Designing a nanobody against ribosomal protein bL21

The target is large ribosomal subunit protein bL21 from Deinococcus geothermalis: MFAIIQSGGKQYRVQEGDVVRVETLKGEAGDKLELKPILVGGNDTLLGDEAARFTVNAEIVEHGLGKKIYIRKYKSGIQYRRRNGHRQPYTAIRITSIA

The starting nanobody, numbered sequentially along its chain, is: EVQLVESGGGLVQAGDSLRLSCTASGRTDSIDTMAWFRQAPGKEREFVSVILIDFRIGDYADSVRGRFSISADSAKNTVYLQMNSLKPEDTAVYYCAVISGDLLLSMKKAEAVAHWGQGTQVTVSS

The two are predicted to dock like this:
């Protein structure tokens, strides 16, 4: 059984036991979350309000910074690289159950 | 702004197949869920099929399950509806739709649609 959840404007495929890096959420490590899936999959597939009968339970594992990226600025048809890299913040959550 | 262009409609006989296409253009980077709705004369628009584009997983109205198949080509920003074993009751204007990211739990309802295409006519003669 898997689910698809939406968090921070992005969709994530999850299974029980997964650790997923999502857009930052408020809270501390150990905080429990209840998420509504938009899709639940397995032998049958449920989408939308049919999937909403399920709950995806999760727990915040940590907040962190992702892989470093370099931001480019575009000026007057000339590209140039400015500044050191930028790391995208994330919240890691552990999927504890889908039920 | 988002623009949706449907194609592939036409007049066919019962039992025939058609393939509809819908190409999204404009600000497409936030489009993750697309659907097909249809409207027969004198009726309200009804849900036909939906797809989560990045996962290529979709669902169908019961009336078309087993006959219609939805798919996506994310590289082309295009969603397809393969319609097999067409029946006269499938006659309708078919609309491509982008589902609002804020209303995904209602993705099978017209109220969740953020952008509609102009529609393509499908007519199935007996």

All structures are computed, and every verdict on binding comes from a predicted score for the interface, not from measurement.

1. The first trial applies Asp32Tyr + Leu105Lys + Met107Gln to the starting nanobody. Asp32 in CDR1 hydrogen-bonds to target Gln11, while in CDR3 Leu105 lies against target Ile38 and Ala52, and Met107 against target Leu47 and Gly48. The variant is far inferior by the score, and the model cannot place it reliably. Putting two polar side chains on a largely nonpolar surface is a plausible cause. The parent sequence, meaning the best design so far, is unchanged.

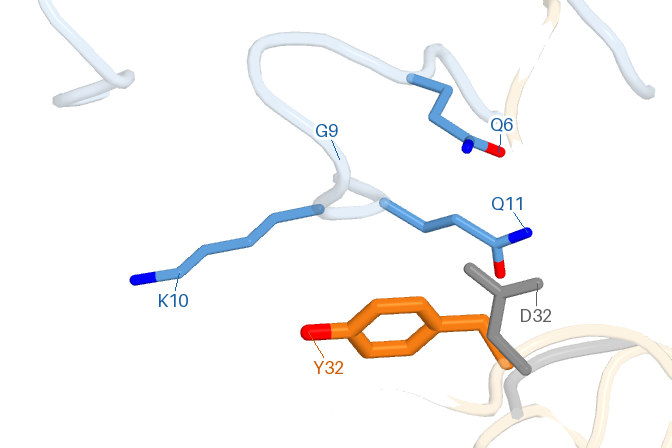
Asp32Tyr beside target Gln6 and Gln11, with the old side chain gray, the new one orange and target residues blue. Each close-up shows one of several predicted models, with close polar atoms joined by dashes; some don't hold up in repeat predictions, and the text doesn't count them.

2. In Val50Phe + Gly101Phe + Leu105Tyr, Val50 of CDR2 only grazes target Leu47, while the backbones of Gly101 and Leu105 hydrogen-bond to target Gln6 and Asp49, respectively. By the model, binding becomes much less likely. No dependable pose emerges, perhaps because three added rings crowd the interface.

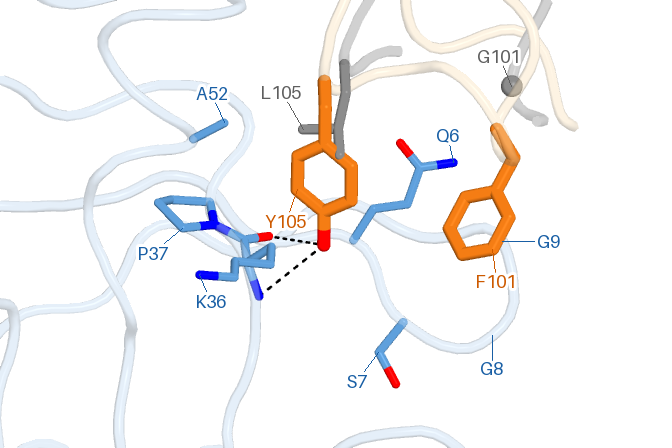
Leu105Tyr and Gly101Phe with target Gln6, Lys36, Pro37 and Ala52.

3. Ile57His + Gly58Ile + Asp59Arg alters a stretch of CDR2. Ile57 rests on target Phe2 and Leu39, Gly58 brushes target Leu47, and Asp59 contacts that leucine near the like-charged target Glu50. The score ranks this variant far inferior, and its placement is uncertain. Any gain from reversing the charge may be outweighed by lost nonpolar contact or glycine flexibility.

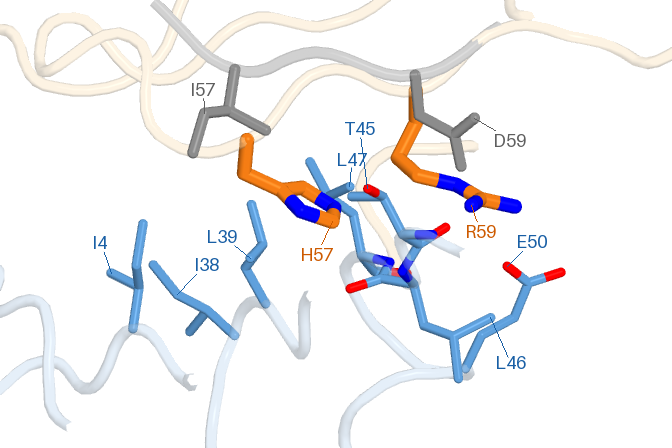
Ile57His and Asp59Arg overlaid on the parent's pose, near target Leu39, Leu47 and Glu50.

4. Asp59Arg + Met107Ser replaces two binder residues that both lean on target Leu47. The result is much less likely to bind, by the model, which finds no convincing arrangement. Serine probably covers the leucine poorly, though the long arginine could also be responsible.

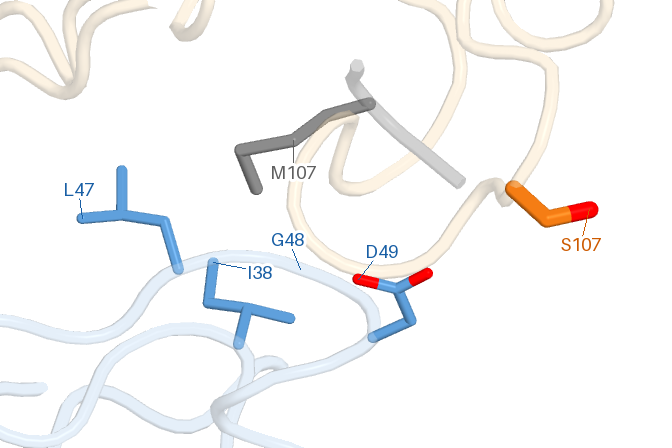
Met107Ser overlaid on the parent's pose, with target Ile38, Leu47 and Gly48.

5. Asp32Asn + Gly58Pro changes the hydrogen-bond partner of target Gln11 and the glycine at the edge of target Leu47. By the score it is greatly inferior, with no trustworthy pose. Asparagine can still form hydrogen bonds, so suspicion falls more on proline, which sharply restricts the backbone.

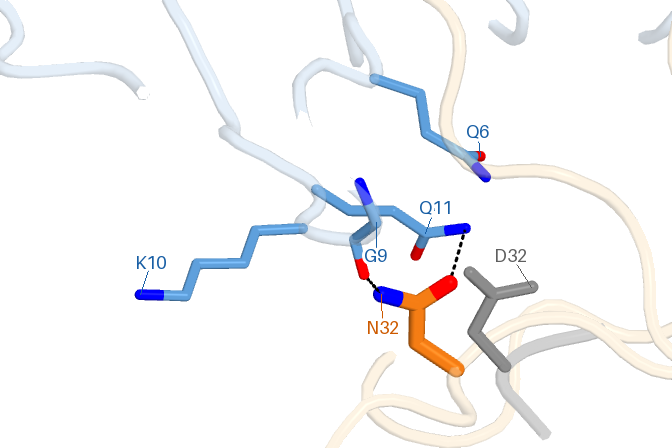
Asp32Asn near target Gln6, Gly9 and Gln11.

6. Ile57Phe + Gly58Asn enlarges the side chain on target Phe2 and Leu39 and replaces the adjoining glycine. The model rates binding as far less likely and cannot settle on a complex. Position 57 remains hydrophobic, so the trouble may be the ring's shape or the loss of glycine.

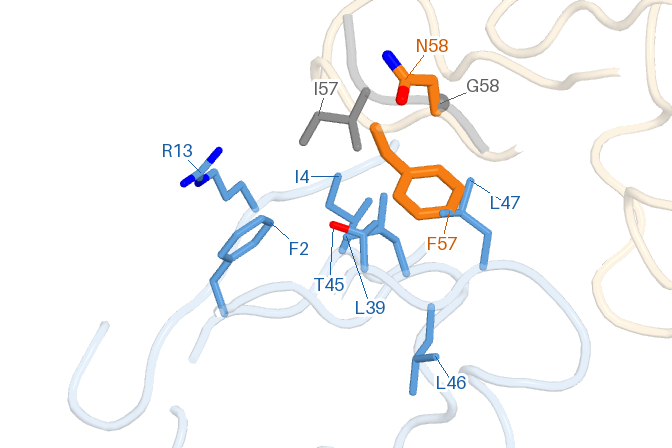
Ile57Phe and Gly58Asn overlaid on the parent's pose, facing target Phe2, Leu39 and Leu47.

7. In Thr33Ser + Ile57Leu, Thr33 of CDR1 hydrogen-bonds to target Gln11, and Ile57 meets target Phe2 and Leu39. The pair proves far inferior by the score and yields no reliable pose. Both replacements are conservative, but both remove a β-branched side chain, which may help shape these loops.

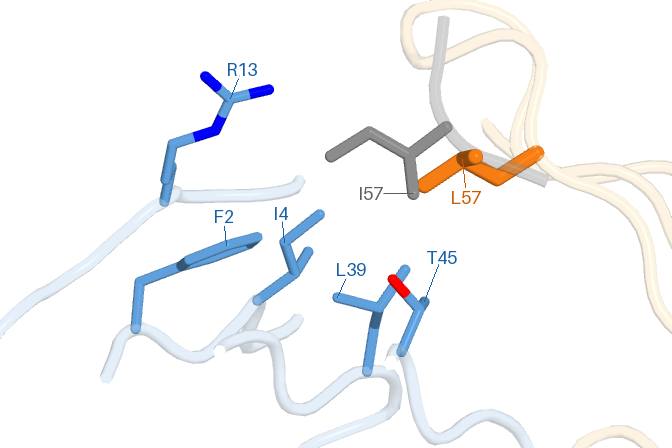
Ile57Leu among target Phe2, Ile4 and Leu39.

8. Ile57Phe + Leu105Arg + Lys108Ile involves two nonpolar contacts, with target Phe2 and Leu39 and with target Ile38 and Ala52, along with the salt bridge from Lys108 in CDR3 to target Glu50. Binding is much less likely, by the model, and the pose is unresolved. Isoleucine cannot form the salt bridge, but any of the three replacements could contribute.

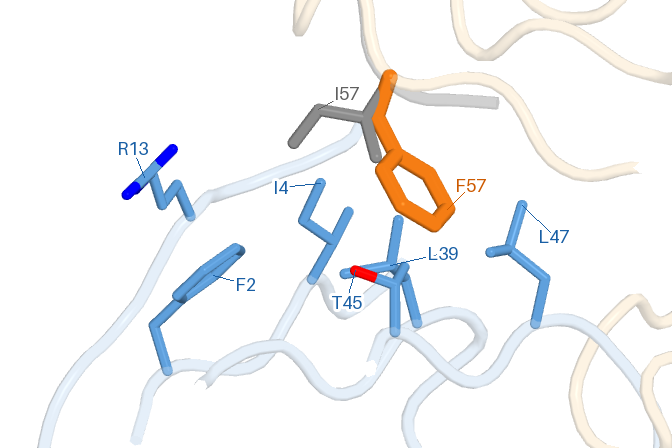
Ile57Phe overlaid on the parent's pose, beside target Phe2, Ile4 and Leu39.

9. Leu104Asn + Lys108Tyr replaces a CDR3 leucine lying on target Gln6 and Ile38, and the lysine paired with target Glu50. The score finds it inferior. The nanobody shifts, leaving Asn104 just within reach of target Lys36 and Tyr108 against target Gly48 and Asp49. New contacts with target Leu46 apparently cannot offset the loss of the leucine's packing, the salt bridge and Gly101's hydrogen bond.

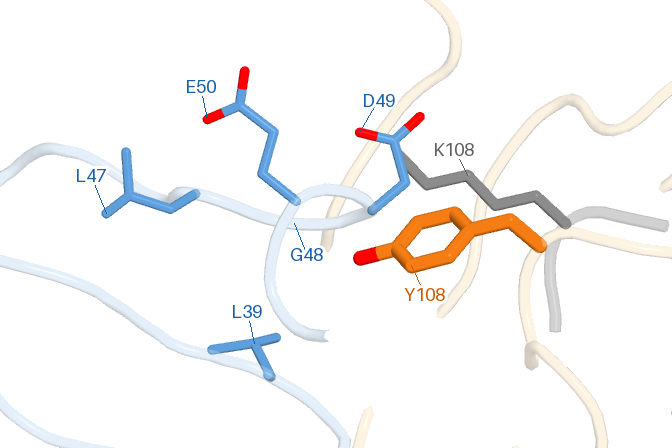
Lys108Tyr with target Gly48, Asp49 and Glu50.

10. Asp32Leu acts alone on the residue that both touches and hydrogen-bonds to target Gln11. This variant is superior by the score and becomes the parent sequence. Leu32 keeps the contact without the hydrogen bond, suggesting that the aspartate's bond did not repay the cost of drawing a charge away from water.

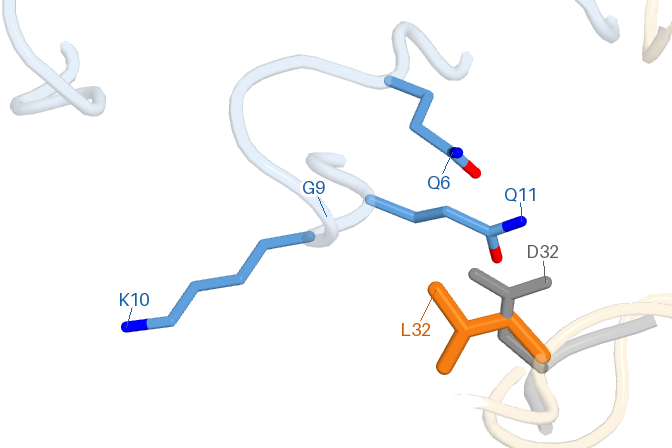
Asp32Leu next to target Gln6, Gly9 and Gln11.

11. In Phe55Gln + Lys108Ile, Phe55 of CDR2 spans target Ile4, Gln11, Tyr12 and Arg13, and Lys108 pairs with target Glu50. By the model, the variant is far less likely to bind and has no well-defined position. Giving up a broad nonpolar contact and a salt bridge together probably costs too much.

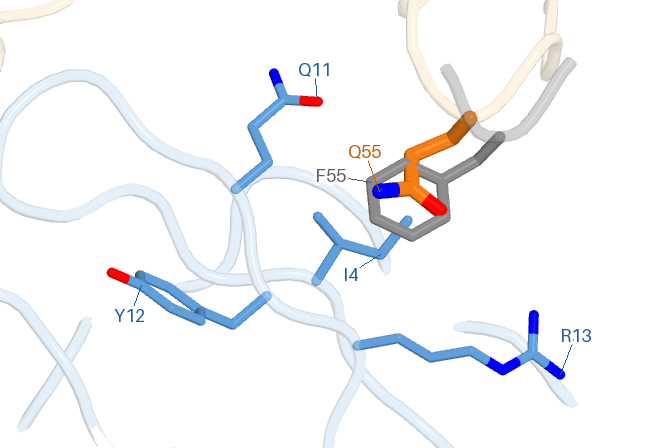
Phe55Gln facing target Ile4, Gln11, Tyr12 and Arg13.

12. Leu32Gly + Gly58Pro exchanges the leucine on target Gln11 and the glycine skimming target Thr45 and Leu47. It is far inferior by the score, without a credible pose. Pro58 recurs from trial 5, which casts further suspicion on it, although stripping the side chain from position 32 may also matter.

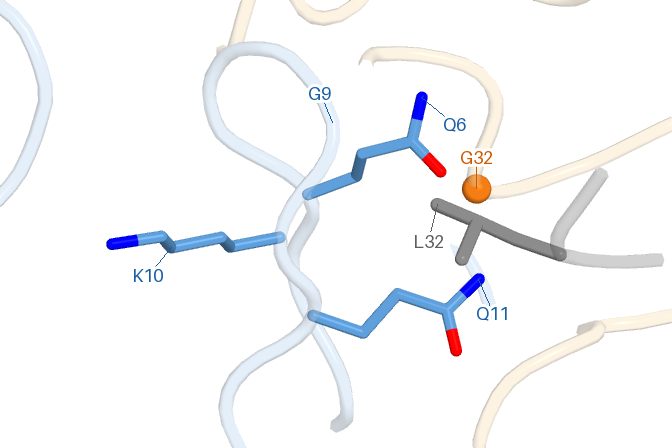
Leu32Gly near target Gln6 and Gln11.

13. Gly101Pro + Leu104Trp falls within CDR3, where the Gly101 backbone bonds to target Gln6 and Leu104 contacts target Gln6 and Ile38. The model makes this variant more likely to bind, and both replacements are carried forward. Pro101 retains the bond, and Trp104 extends its reach to target Lys36 and Pro37. Binder Met107 now touches target Ile38, while Leu105 leaves target Ile38 and Ala52. The broad indole and a stiffer loop may each help.

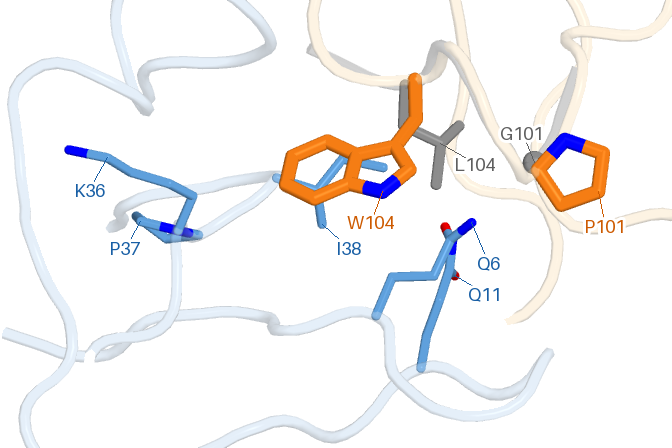
Leu104Trp and Gly101Pro with target Gln6, Lys36, Pro37 and Ile38.

14. Before Leu32Ala + Ile57Val + Gly58Trp, Leu32 touches target Gln6, Gly9 and Gln11, Ile57 meets target Phe2 and Leu39, and Gly58 grazes target Leu47. The outcome is markedly inferior by the score, with no secure placement. Two trimmed side chains may lose contact, while tryptophan may not fit where glycine stood.

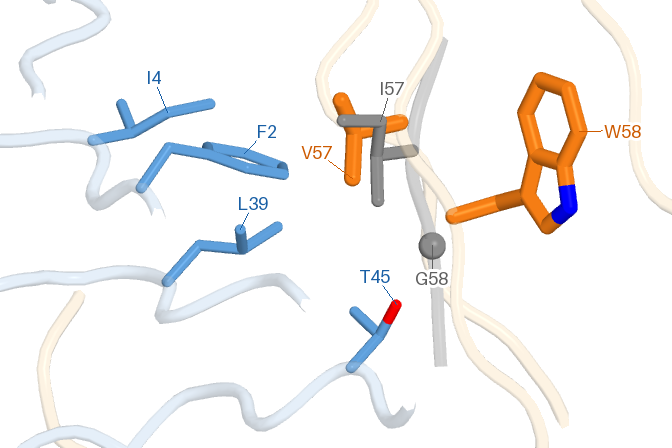
Ile57Val and Gly58Trp beside target Phe2, Ile4, Leu39 and Thr45.

15. Leu52Phe + Phe55Val + Asp59Thr reworks CDR2. Leu52 sits on target Ile4, Ile38, Leu39 and Leu47, Phe55 covers target Ile4 and Gln11 through Arg13, and Asp59 touches target Leu47 near Glu50. Superior by the score, the variant becomes the parent sequence. Phe52 adds target Gln11 to its contacts, Val55 keeps all of its predecessor's partners, and Thr59 lies on target Thr45 and Leu47. Binder Phe47 and Val50 also close onto target Leu47, and Leu32 gains a backbone hydrogen bond to target Gln11. Fuller hydrophobic packing and relief of charge repulsion are likely reasons, though their shares cannot be separated.

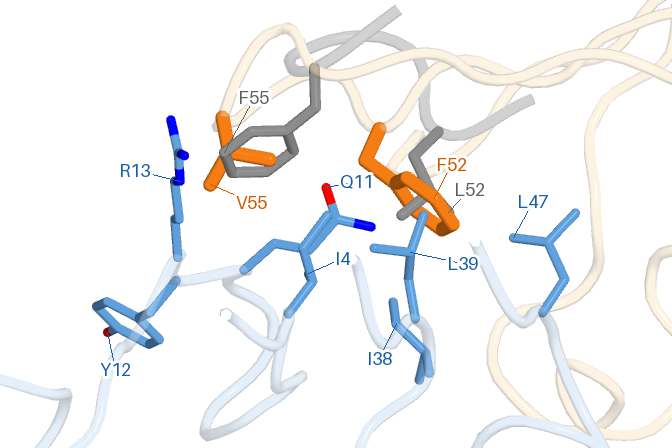
Leu52Phe and Phe55Val against target Ile4, Gln11, Tyr12, Ile38 and Leu39.

16. In Pro101Leu + Leu105Gly, Pro101 makes a backbone hydrogen bond to target Gln6, and Leu105 rests on target Asp49, bonding to it backbone to backbone. Binding is less likely, by the model. Leu101 scarcely reaches the glutamine, and Gly105 keeps its bond but loses the packing. Both replacements may also loosen CDR3.

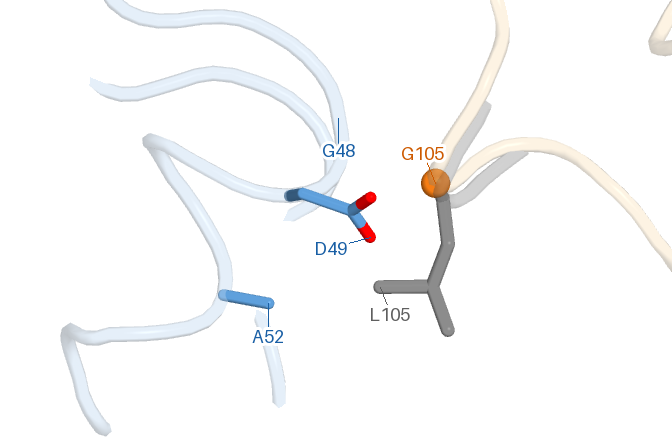
Leu105Gly with target Gly48, Asp49 and Ala52.

17. Leu32Pro + Ile57Leu starts from Leu32 touching target Gln6 and Gly9, its backbone bonded to target Gln11, and Ile57 now resting on target Ile4 and Arg13. By the score, the variant is inferior. Pro32 merely contacts target Gln11, and Leu57 meets target Phe2 and Ile4. Backbone hydrogen bonds to that glutamine disappear at binder positions 32, 53 and 54, which probably explains the decline.

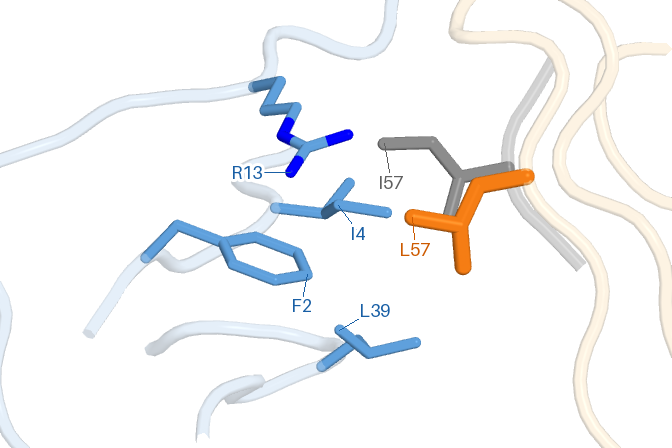
Ile57Leu near target Phe2, Ile4 and Arg13.

18. Pro101Glu + Leu105Glu + Lys108Arg replaces the CDR3 partners of target Gln6, Asp49 and Glu50, respectively. The model judges binding far less likely and offers no firm pose. Arginine preserves the positive charge, so a likelier cause is the added negative charge, especially Glu105 beside the target's two acidic residues.

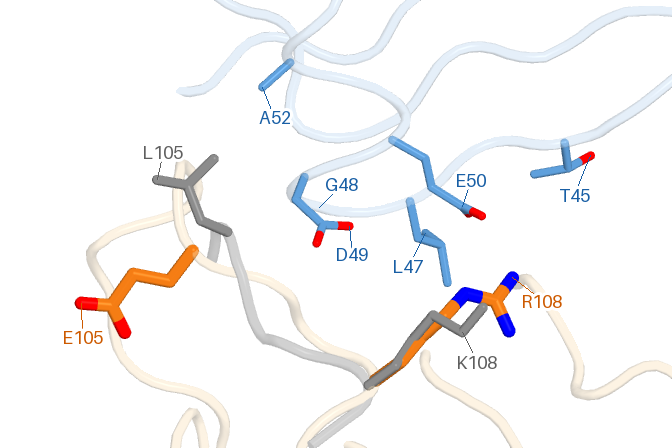
Leu105Glu and Lys108Arg overlaid on the parent's pose, with target Leu47, Asp49 and Glu50.

19. Leu32Lys + Ile53Leu changes a CDR1 and a CDR2 residue that both make backbone hydrogen bonds to target Gln11, with Leu32 also touching target Gln6 and Gly9. The variant is superior by the score, and both replacements are kept. The two bonds persist while Lys32 gives up the leucine's packing, so the contacts do not explain the gain.

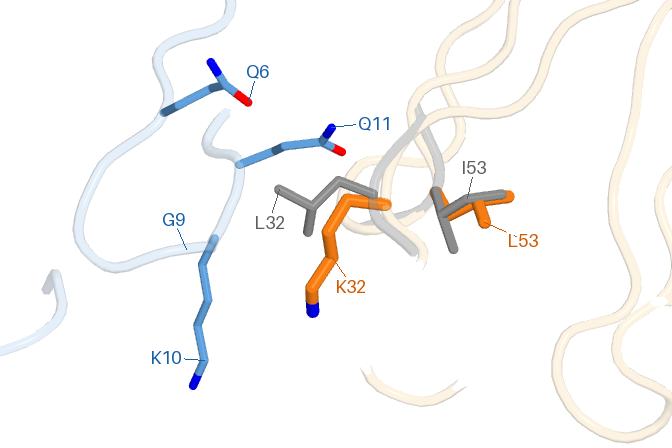
Leu32Lys and Ile53Leu around target Gln6, Gly9, Lys10 and Gln11.

The design from trial 19 is the best overall, far superior to the start by the score and with a confidently predicted interface. It carries Asp32Lys + Leu52Phe + Ile53Leu + Phe55Val + Asp59Thr + Gly101Pro + Leu104Trp: EVQLVESGGGLVQAGDSLRLSCTASGRTDSIKTMAWFRQAPGKEREFVSVIFLDVRIGTYADSVRGRFSISADSAKNTVYLQMNSLKPEDTAVYYCAVISPDLWLSMKKAEAVAHWGQGTQVTVSS

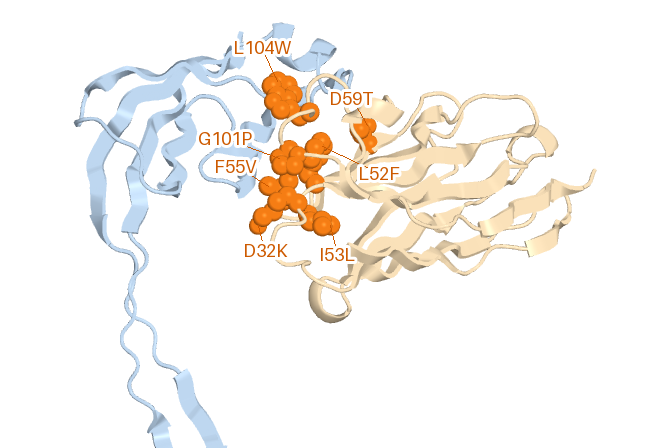
The final complex, with the target pale blue, the binder pale orange and side chains that differ from the start as orange spheres.

The predictions favor a binder that covers the target's hydrophobic strand residues Ile4, Ile38, Leu39 and Leu47. Aromatic side chains at binder positions 52 and 104 suit this surface, supported by nonpolar Phe47, Val50, Val55, Ile57 and Met107. Target Gln11 is the polar anchor, held by Thr33 and by backbone hydrogen bonds at binder positions 32, 53 and 54. Near the acidic target Asp49 and Glu50, the model prefers a neutral threonine at binder position 59, leucine at 105 with its backbone bond, and lysine at 108 for the salt bridge.

The predictions argue against aspartate or proline at binder position 32, charged residues at 105, and replacing Ile57, Gly58 or Lys108. Only Asp32Leu was tested alone, so the other preferences are inferences from combined replacements.